Side-chain choices for a minibinder against YjcF

How does a small helical protein cover a greasy patch while accommodating the charges around it? On the putative N-acetyltransferase YjcF from Pseudomonadota, the site combines aromatic and aliphatic side chains with glycines that leave helical backbone exposed, and acidic residues and arginines line its edges.

The target sequence is: MNAARPAVEVSVVRTLDQLPQIYALRGIVYMGEQDCPFEEEFDGNDLSGATHLVARIGREPVGAIRIRWFAGFAKLERAAVLRRYRESGVAHALWSASAAIAARKGYRFVLGHIEPRLLGFWERCAGFRLREGRPPFRFSDRDYVEVIAELPACADAVTLNAPPLVLLRPEGAWDVAGVLDDSVARDARVRGAA

The starting binder, 84 residues long, is: MTLKEIFKLLEDKQFEKVRKSRPKVSEAISREKSKYINDPEKQRFLFFLQILVLIFSYFPEYLDEEQKEKFLKIMREVQKIFSS

Here is the predicted structure of the unmutated complex.
Amino acid sequence: MNAARPAVEVSVVRTLDQLPQIYALRGIVYMGEQDCPFEEEFDGNDLSGATHLVARIGREPVGAIRIRWFAGFAKLERAAVLRRYRESGVAHALWSASAAIAARKGYRFVLGHIEPRLLGFWERCAGFRLREGRPPFRFSDRDYVEVIAELPACADAVTLNAPPLVLLRPEGAWDVAGVLDDSVARDARVRGAA
Amino acid sequence: MTLKEIFKLLEDKQFEKVRKSRPKVSEAISREKSKYINDPEKQRFLFFLQILVLIFSYFPEYLDEEQKEKFLKIMREVQKIFSS
């Protein structure tokens, strides 16, 4: 028996080899548990304007979420956590990372569509509130209500005036020098050597 | 390895063999995707097959028998698309 478990680690999916893990996790939850038809689970929204997060415990991928970016709000979609890990803080970790990325992009609002039975959970987990004046609706044989969360303003938001090299860095990694930063240093070394 | 061999392994629930053969399975699916580069419907079905292989290769302990059968039904629909 382990005396402790590793913390939940969340990262942005940045390579093509990571996407199939996201798709498998969603397949297990939405197709295997919820009977979402194959063609509806893979709805065309995974590549165009989406950010994917994967949650891991140890080396094992255990959860995923998709973020889509609209004018003035981010939308959280396709939250999937393997049944065994649903009381291990995975959903909260995915929310926290999503909210941090949204805030760093200058977003003040995050939108979700959830089954009504999950309203209490998402209120506690993420501070989502039922959005007044928005009708419930139905798709893929399930009922949904619209929820919204407000984010605090982010002083460090990556805005139009951000330095060019910051804008070149991978999604969510704006504070860490990337491979393109290295190319600037390479160019300086070549010129200095000449 | 061929798509026919992949379908047989999955139908026979030889998931450990699928996992051990994953490089060959991935290569076979990639060859079919290249063959049908201009056929979006077949591209979508080959994508679904890649997902099924991953689910059965790395996550089989998260599926009960009913869920395994649901995924095998999806596999059989994919199989029909590629049968002559």
């Amino acid at each position: 028996m382990n005396a402790a478990r590793p913390a939940v680690e969340v990262s942005v999916v940045r390579t093509l080899d990571q996407l199939p893990q996201i798709y498998a996790l969603r397949g297990i939850v939405y197709m295997g548990e919820q009977d979402c038809p194959f063609e509806e689970e893979f709805d065309g929204n995974d590549l165009s304007g989406a950010t994917h997060l994967v949650a891991r415990i140890g080396r094992e991928p255990v959860g995923a979420i998709r973020i889509r970016w609209f004018a003035g709000f981010a939308k959280l979609e396709r939250a999937a956590v393997l049944r065994r890990y649903r009381e291990s803080g995975v959903a909260h970790a995915l929310w926290s990372a999503s909210a941090a990325i949204a805030a760093r992009k200058g977003y003040r609002f995050v939108l979700g569509h959830i089954e009504p039975r999950l309203l209490g959970f998402w209120e506690r987990c993420a501070g989502f509130r039922l959005r007044e004046g928005r009708p419930p609706f139905r798709f893929s044989d399930r009922d949904y209500v619209e929820v919204i969360a407000e984010l605090p303003a982010c002083a460090d938001a990556v805005t139009l005036n951000a330095p060019p090299l910051v804008l070149l860095r991978p999604e969510g990694a704006w504070d860490v020098a990337g491979v393109l930063d290295d190319s600037v240093a390479r160019d300086a070394r070549v010129r200095g050597a000449a | 390895m061929t798509l026919k061999e992949i379908f047989k392994l999955l139908e026979d629930k030889q998931f450990e063999k699928v996992r051990k053969s994953r490089p060959k399975v991935s290569e076979a699916i990639s060859r079919e995707k290249s063959k049908y580069i201009n056929d979006p419907e077949k591209q979508r079905f080959l994508f679904f097959l890649q997902i099924l292989v991953l689910i059965f290769s790395y996550f089989p302990e998260y599926l009960d028998e009913e869920q395994k059968e649901k995924f095998l039904k999806i596999m059989r629909e994919v199989q029909k698309i590629f049968s002559s």

Every structure and every effect on binding described here comes from computation rather than experiment. Each mutant is compared with the parent sequence, meaning the best design so far, and its replacements are carried forward only if it ranks better. Replacements are always in the binder.

What does p.Ile55Leu do in binder helix 3, where isoleucine rests against target Ala24, Gly27 and Ile28? The mutant ranks worse, and no reliable binding pose emerges. The two side chains are the same size, so the position of the branch probably matters on this shallow surface.

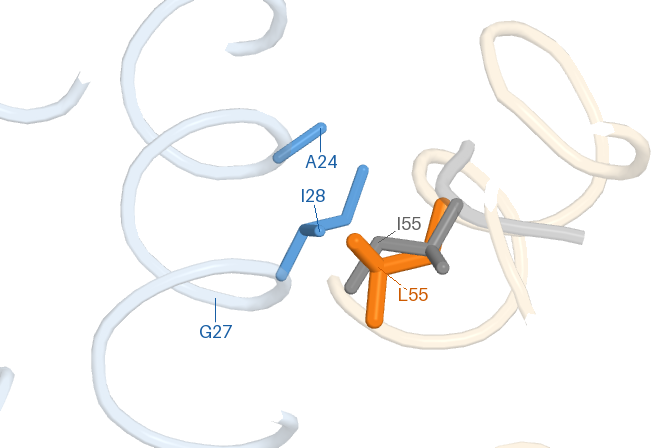
Binder p.Ile55Leu, with the old side chain gray, the new one orange, and target Ala24, Gly27 and Ile28 blue. Dashes in these pictures mark polar contacts in a single prediction; the description keeps to bonds found in a majority of the models.

How does p.Phe48Ile fare, exchanging a helix 3 ring that touches target Phe38 for a branched chain? It is predicted to be neutral. Isoleucine still meets Phe38, suggesting that this contact does not require two aromatic rings.

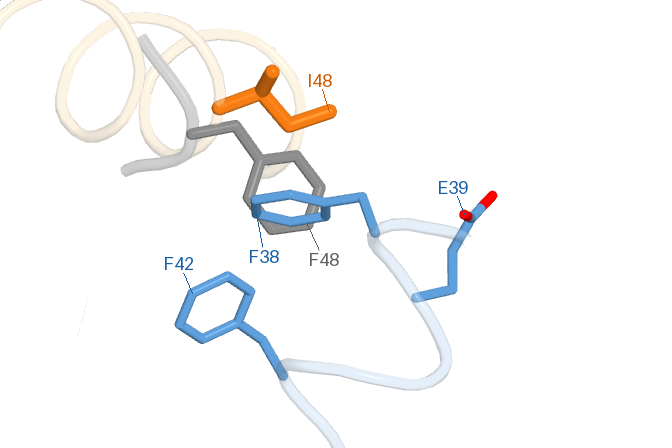
Binder p.Phe48Ile beside target Phe38, Glu39 and Phe42.

In binder helix 4, Lys70 forms a salt bridge with target Asp35 and a hydrogen bond to the backbone of target Gly32. What follows from p.Lys70Gly? The replacement is predicted to be deleterious, and the binder's placement becomes uncertain. Glycine can make neither side-chain interaction and may also loosen the helix.

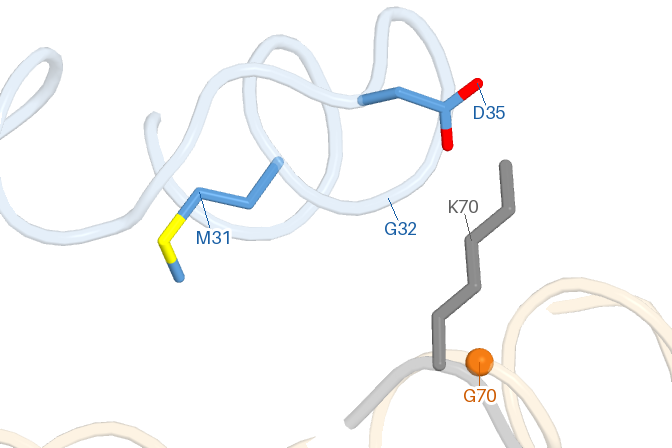
Binder p.Lys70Gly near target Met31, Gly32 and Asp35.

What if that lysine changes through p.Lys70Arg, together with p.Phe71Tyr at a ring lying on target Gly27, Met31 and Gly32? The pair ranks worse and yields no trustworthy complex. The bulkier charged group may fit poorly, or the added hydroxyl may be costly to bury, but the effects cannot be separated.

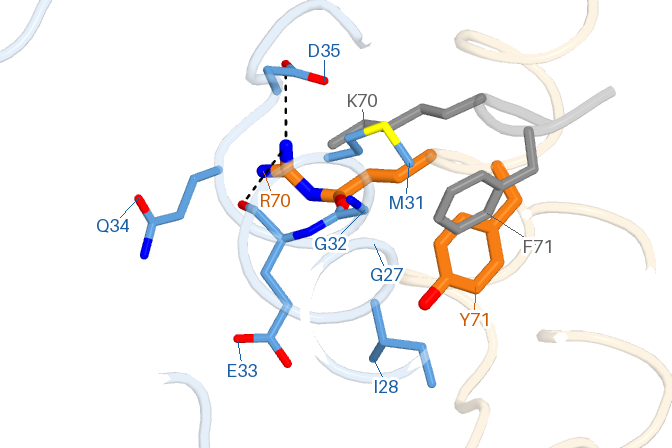
Binder p.Lys70Arg and p.Phe71Tyr with target Gly27, Met31, Gly32 and Asp35.

Binder Ile51 touches target Tyr23 and Phe42, while binder Phe59 sits among target Ala24, Leu25, Ile28, Pro61 and Leu82. How do p.Ile51Ser and p.Phe59Trp perform together? This mutant ranks worse, with its pose unresolved. Serine gives up nonpolar surface and tryptophan may crowd its neighbours, so either could be responsible.

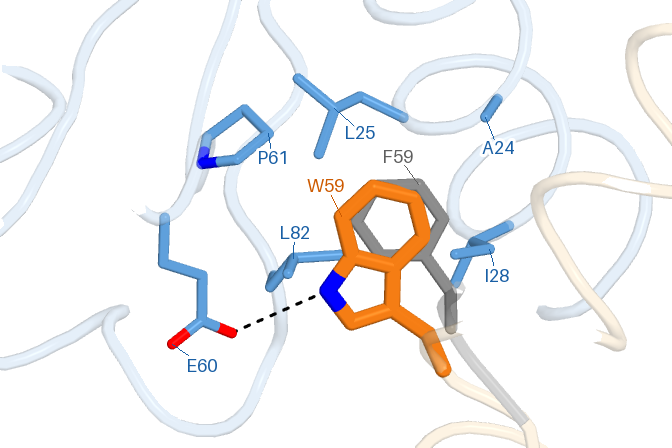
Binder p.Phe59Trp among target Ala24, Leu25, Ile28, Pro61 and Leu82.

What happens when p.Phe48Thr puts a small, partly polar residue in place of the ring touching target Phe38? The ranking is essentially unchanged. Threonine keeps the contact, as isoleucine does, so this position appears tolerant.

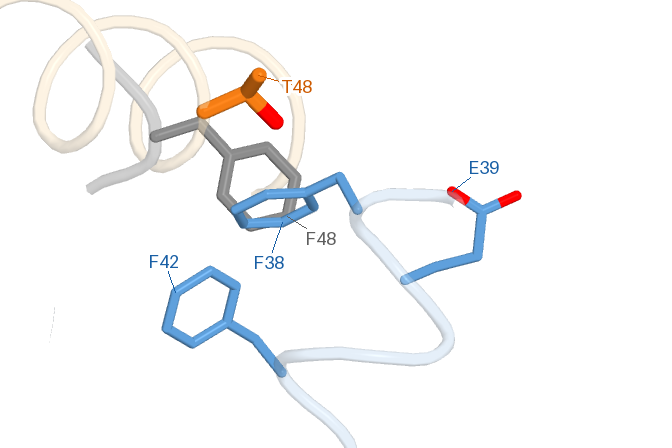
Binder p.Phe48Thr beside target Phe38, Glu39 and Phe42.

And p.Ile51Glu, at the residue facing target Tyr23 and Phe42? It is predicted to be deleterious, and the complex cannot be modelled with confidence. Burying a carboxylate against aromatic rings is probably costly, and a need for a nonpolar residue here would also fit the serine-containing mutant.

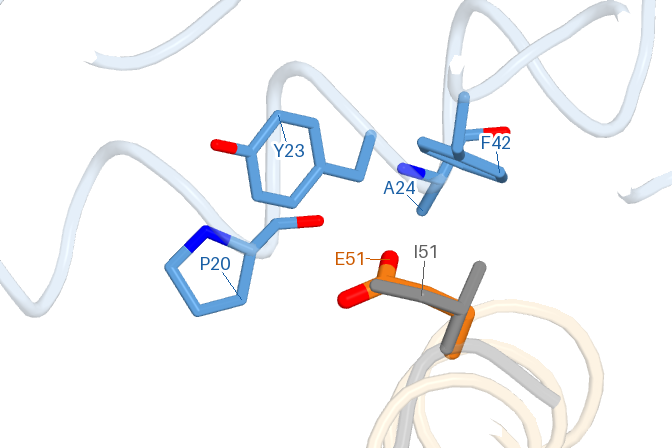
Binder p.Ile51Glu facing target Pro20, Tyr23, Ala24 and Phe42.

Arg44, in binder helix 3, lies against target Glu39. What is the effect of p.Arg44Leu? The mutant ranks worse and has no dependable pose. Leucine removes a positive charge beside an acidic stretch of the target, which may explain the result.

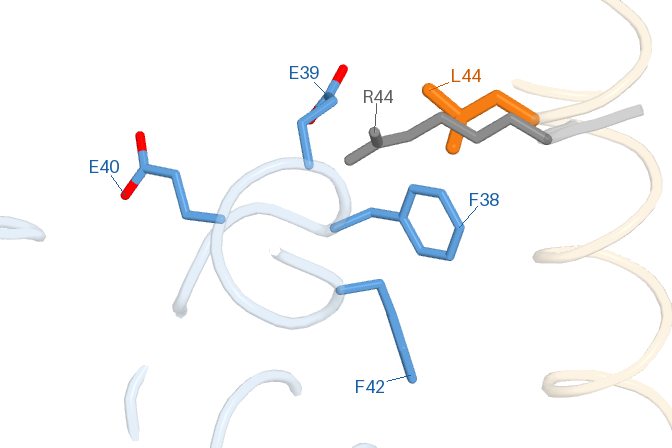
Binder p.Arg44Leu near target Phe38, Glu39, Glu40 and Phe42.

What comes of combining p.Phe48Leu and p.Phe71Leu, replacing the ring on target Phe38 and the ring on target Gly27, Met31 and Gly32? The mutant ranks far better and becomes the parent sequence. Leu48 reaches target Met31 as well as Phe38, while Leu71 keeps Met31 and Gly32 but leaves Gly27. Elsewhere, binder Leu54 gains contact with target Ala24, binder Asp64 pairs with target Arg83, and binder Gln67 hydrogen-bonds to target Glu33, although binder Lys70 loses its bond to Gly32. The leucines may let the helices settle more snugly around Met31, but neither can be credited alone.

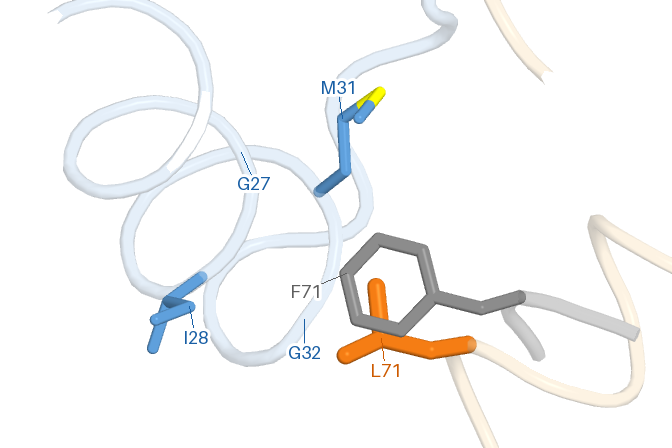
Binder p.Phe71Leu against target Gly27, Ile28, Met31 and Gly32.

Binder Tyr62 hydrogen-bonds to target Glu60 and touches target Leu82, Arg84 and Tyr85, while Asp64, in the following loop, pairs with target Arg83. Where do p.Tyr62Glu and p.Asp64Thr leave the design? Together they are predicted to be deleterious. Glu62 gains a salt bridge with Arg84 but loses Glu60 and Tyr85, and Thr64 makes no lasting contact. The new charge pair apparently does not make up for the lost interactions.

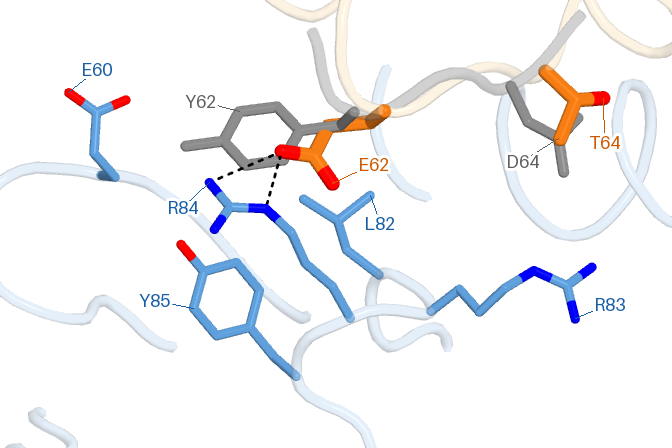
Binder p.Tyr62Glu and p.Asp64Thr with target Glu60, Leu82, Arg83, Arg84 and Tyr85.

How does the design respond to p.Gln67Val, at a helix 4 glutamine that touches and hydrogen-bonds to target Glu33? The replacement is predicted to be beneficial and joins the parent sequence. Valine lies against target Gly32 and Glu33, although binder Lys70 and Ile74 lose some contacts. A nonpolar side chain may cover the surface at this glycine better than an amide does.

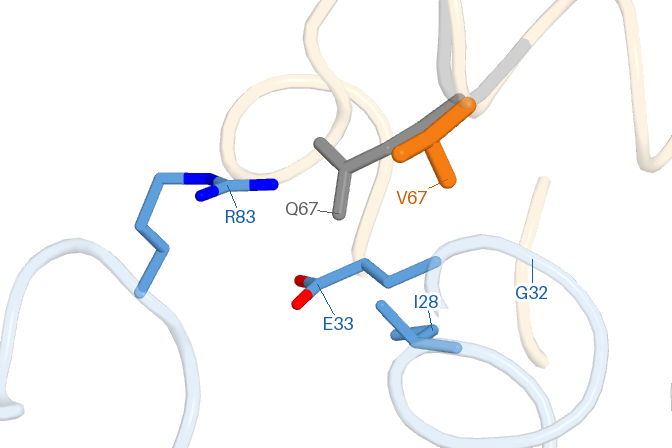
Binder p.Gln67Val near target Ile28, Gly32, Glu33 and Arg83.

What about p.Ile55Phe, which puts a ring where isoleucine meets target Ala24, Gly27 and Ile28? This mutant ranks far worse, and no convincing bound arrangement is found. The ring probably holds the helices apart. Taken with the leucine result, this suggests that both size and shape matter here.

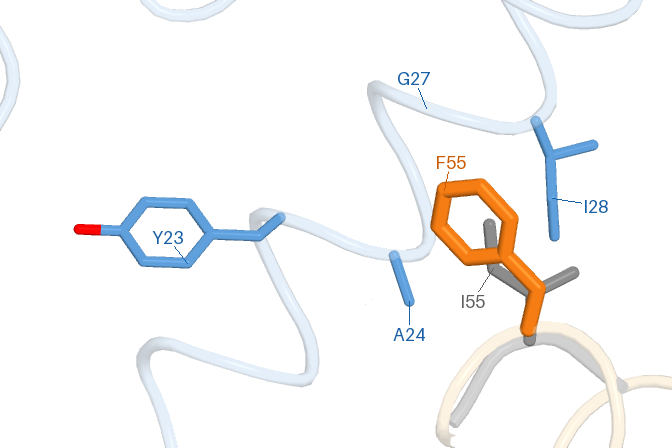
Binder p.Ile55Phe against target Tyr23, Ala24, Gly27 and Ile28.

Binder loop residue Leu63 touches target Ile28, and binder Val67 covers target Gly32 and Glu33. What do p.Leu63Met and p.Val67Asn do together? They rank worse than the parent sequence. Methionine keeps Ile28, asparagine trades valine's packing for a hydrogen bond to the Gly32 backbone, and binder Ile51 loses target Phe42. A preference for nonpolar packing at position 67 would fit, though methionine may contribute.

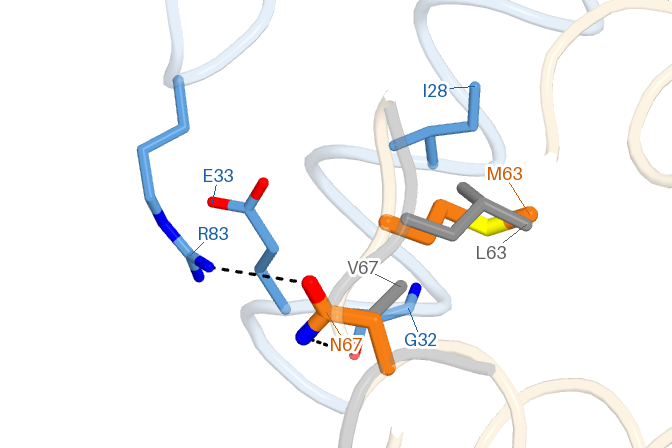
Binder p.Leu63Met and p.Val67Asn with target Ile28, Gly32, Glu33 and Arg83.

Does p.Leu54Val matter, shortening a helix 3 side chain that touches target Pro20 and Ala24? The mutant ranks better and is the new parent sequence. Valine touches the same residues, so the contacts do not explain the gain.

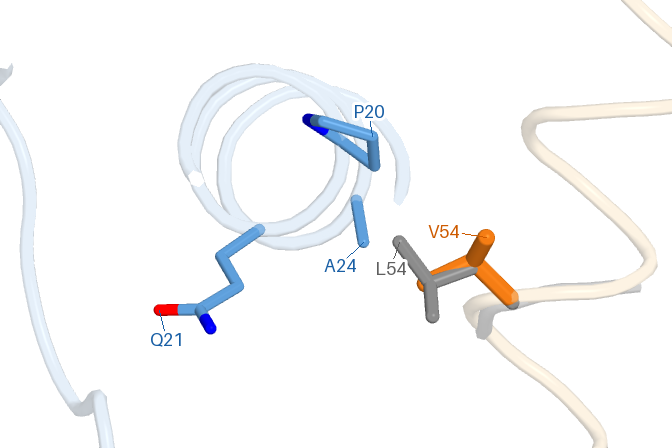
Binder p.Leu54Val beside target Pro20, Gln21 and Ala24.

What does the charge reversal p.Glu61Lys do to a helix 3 residue whose backbone hydrogen-bonds to target Arg84? It is predicted to be neutral. The bond persists, as is reasonable for an interaction that does not use the binder's side chain.

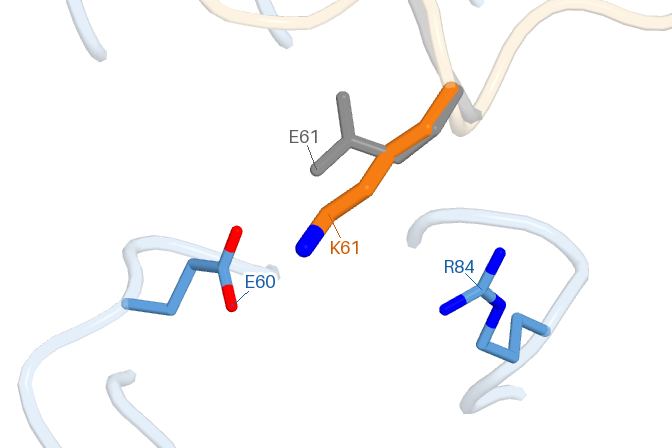
Binder p.Glu61Lys near target Glu60 and Arg84.

How does p.Val67Leu compare, enlarging the side chain on target Gly32 and Glu33? It ranks about level with the parent sequence, so valine stays. Leucine keeps both contacts, while binder Lys70 and Leu71 lose packing against target Asp35 and Met31, respectively. Either aliphatic residue seems to suit position 67.

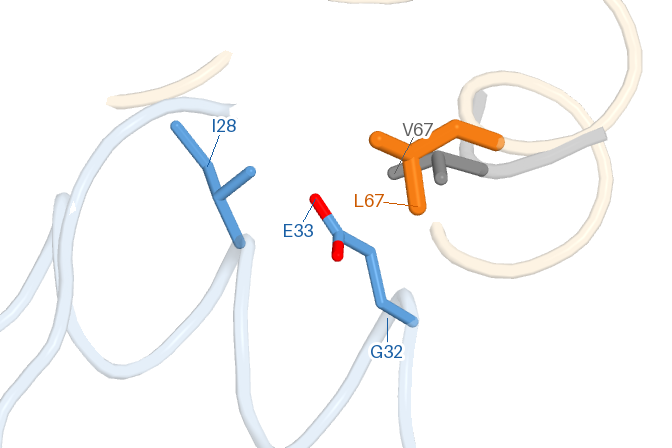
Binder p.Val67Leu against target Ile28, Gly32 and Glu33.

Phe45, in binder helix 3, touches target Phe38, and binder Asp64 still pairs with target Arg83. What results from p.Phe45Tyr with p.Asp64Thr? The combination is predicted to be neutral. Tyr45 has no persistent partner and Thr64 only grazes Arg83, so both original contacts appear dispensable. This hints that p.Tyr62Glu is the costlier half of the earlier pair, although the parent sequence differs.

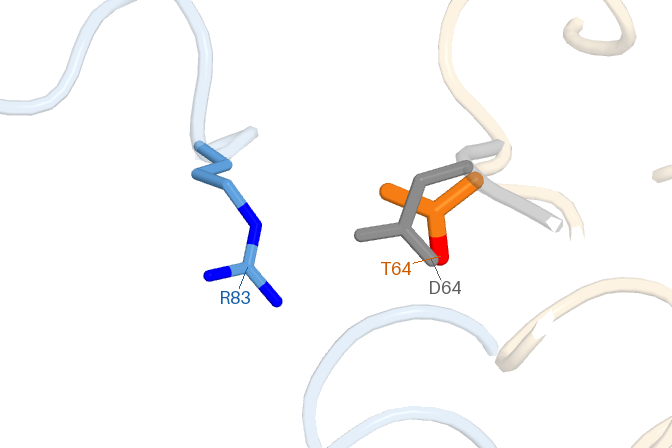
Binder p.Asp64Thr beside target Arg83.

And if p.Phe45Tyr, at that same Phe38 contact, accompanies p.Tyr62His, at the ring now touching target Leu82, Arg84 and Tyr85? The ranking hardly moves. Tyr45 just brushes target Glu39, while His62 keeps Leu82 and Tyr85 and hydrogen-bonds to target Glu60. Binder Glu61 loses its backbone bond to Arg84. Histidine may preserve ring packing that glutamate cannot supply.

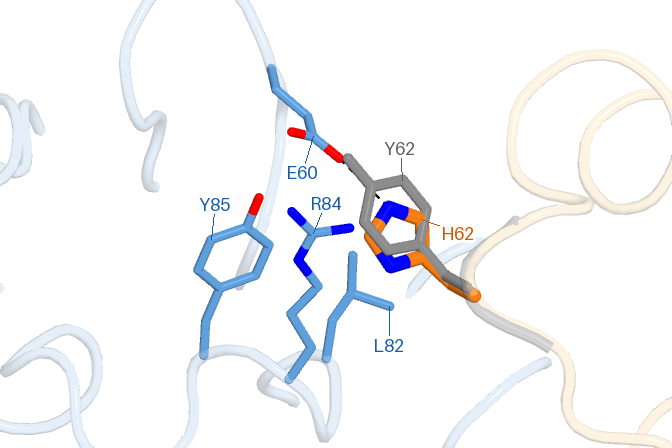
Binder p.Tyr62His among target Glu60, Leu82, Arg84 and Tyr85.

The best design overall carries p.Phe48Leu, p.Leu54Val, p.Gln67Val and p.Phe71Leu. It ranks far better than the start, and its interface is predicted with confidence.

Its sequence is: MTLKEIFKLLEDKQFEKVRKSRPKVSEAISREKSKYINDPEKQRFLFLLQILVVIFSYFPEYLDEEVKEKLLKIMREVQKIFSS

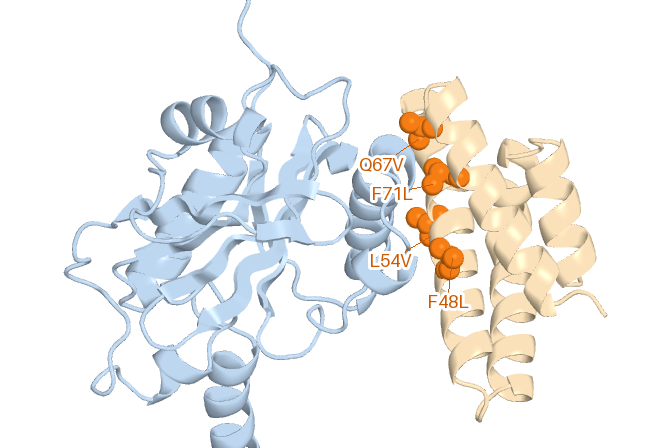
The whole final complex, with the target pale blue, the binder pale orange and the side chains that differ from the start as orange spheres.

Against this target, the predictions favor a closely fitted nonpolar face on binder helices 3 and 4. Binder Phe47 and Ile51 meet target Tyr23 and Phe42, binder Ile55 fits over target Ala24, Gly27 and Ile28, and binder Phe59 and Leu63 also gather around Ile28. The preferred side chains nearby are aliphatic: valine at binder position 54, valine or leucine at 67, and leucines together at 48 and 71, flanking target Met31.

At the edges, the predictions favor keeping binder Arg44 near the acidic stretch, binder Lys70 opposite target Asp35, and a ring at binder position 62 against target Leu82 and Tyr85. Binder positions 45, 61 and 64 appear more forgiving. The changes to avoid are reshaping or enlarging binder Ile55, placing a charge at 51, stripping the basic side chains from 44 or 70, and probably trading nonpolar packing at 67 for a hydrogen bond.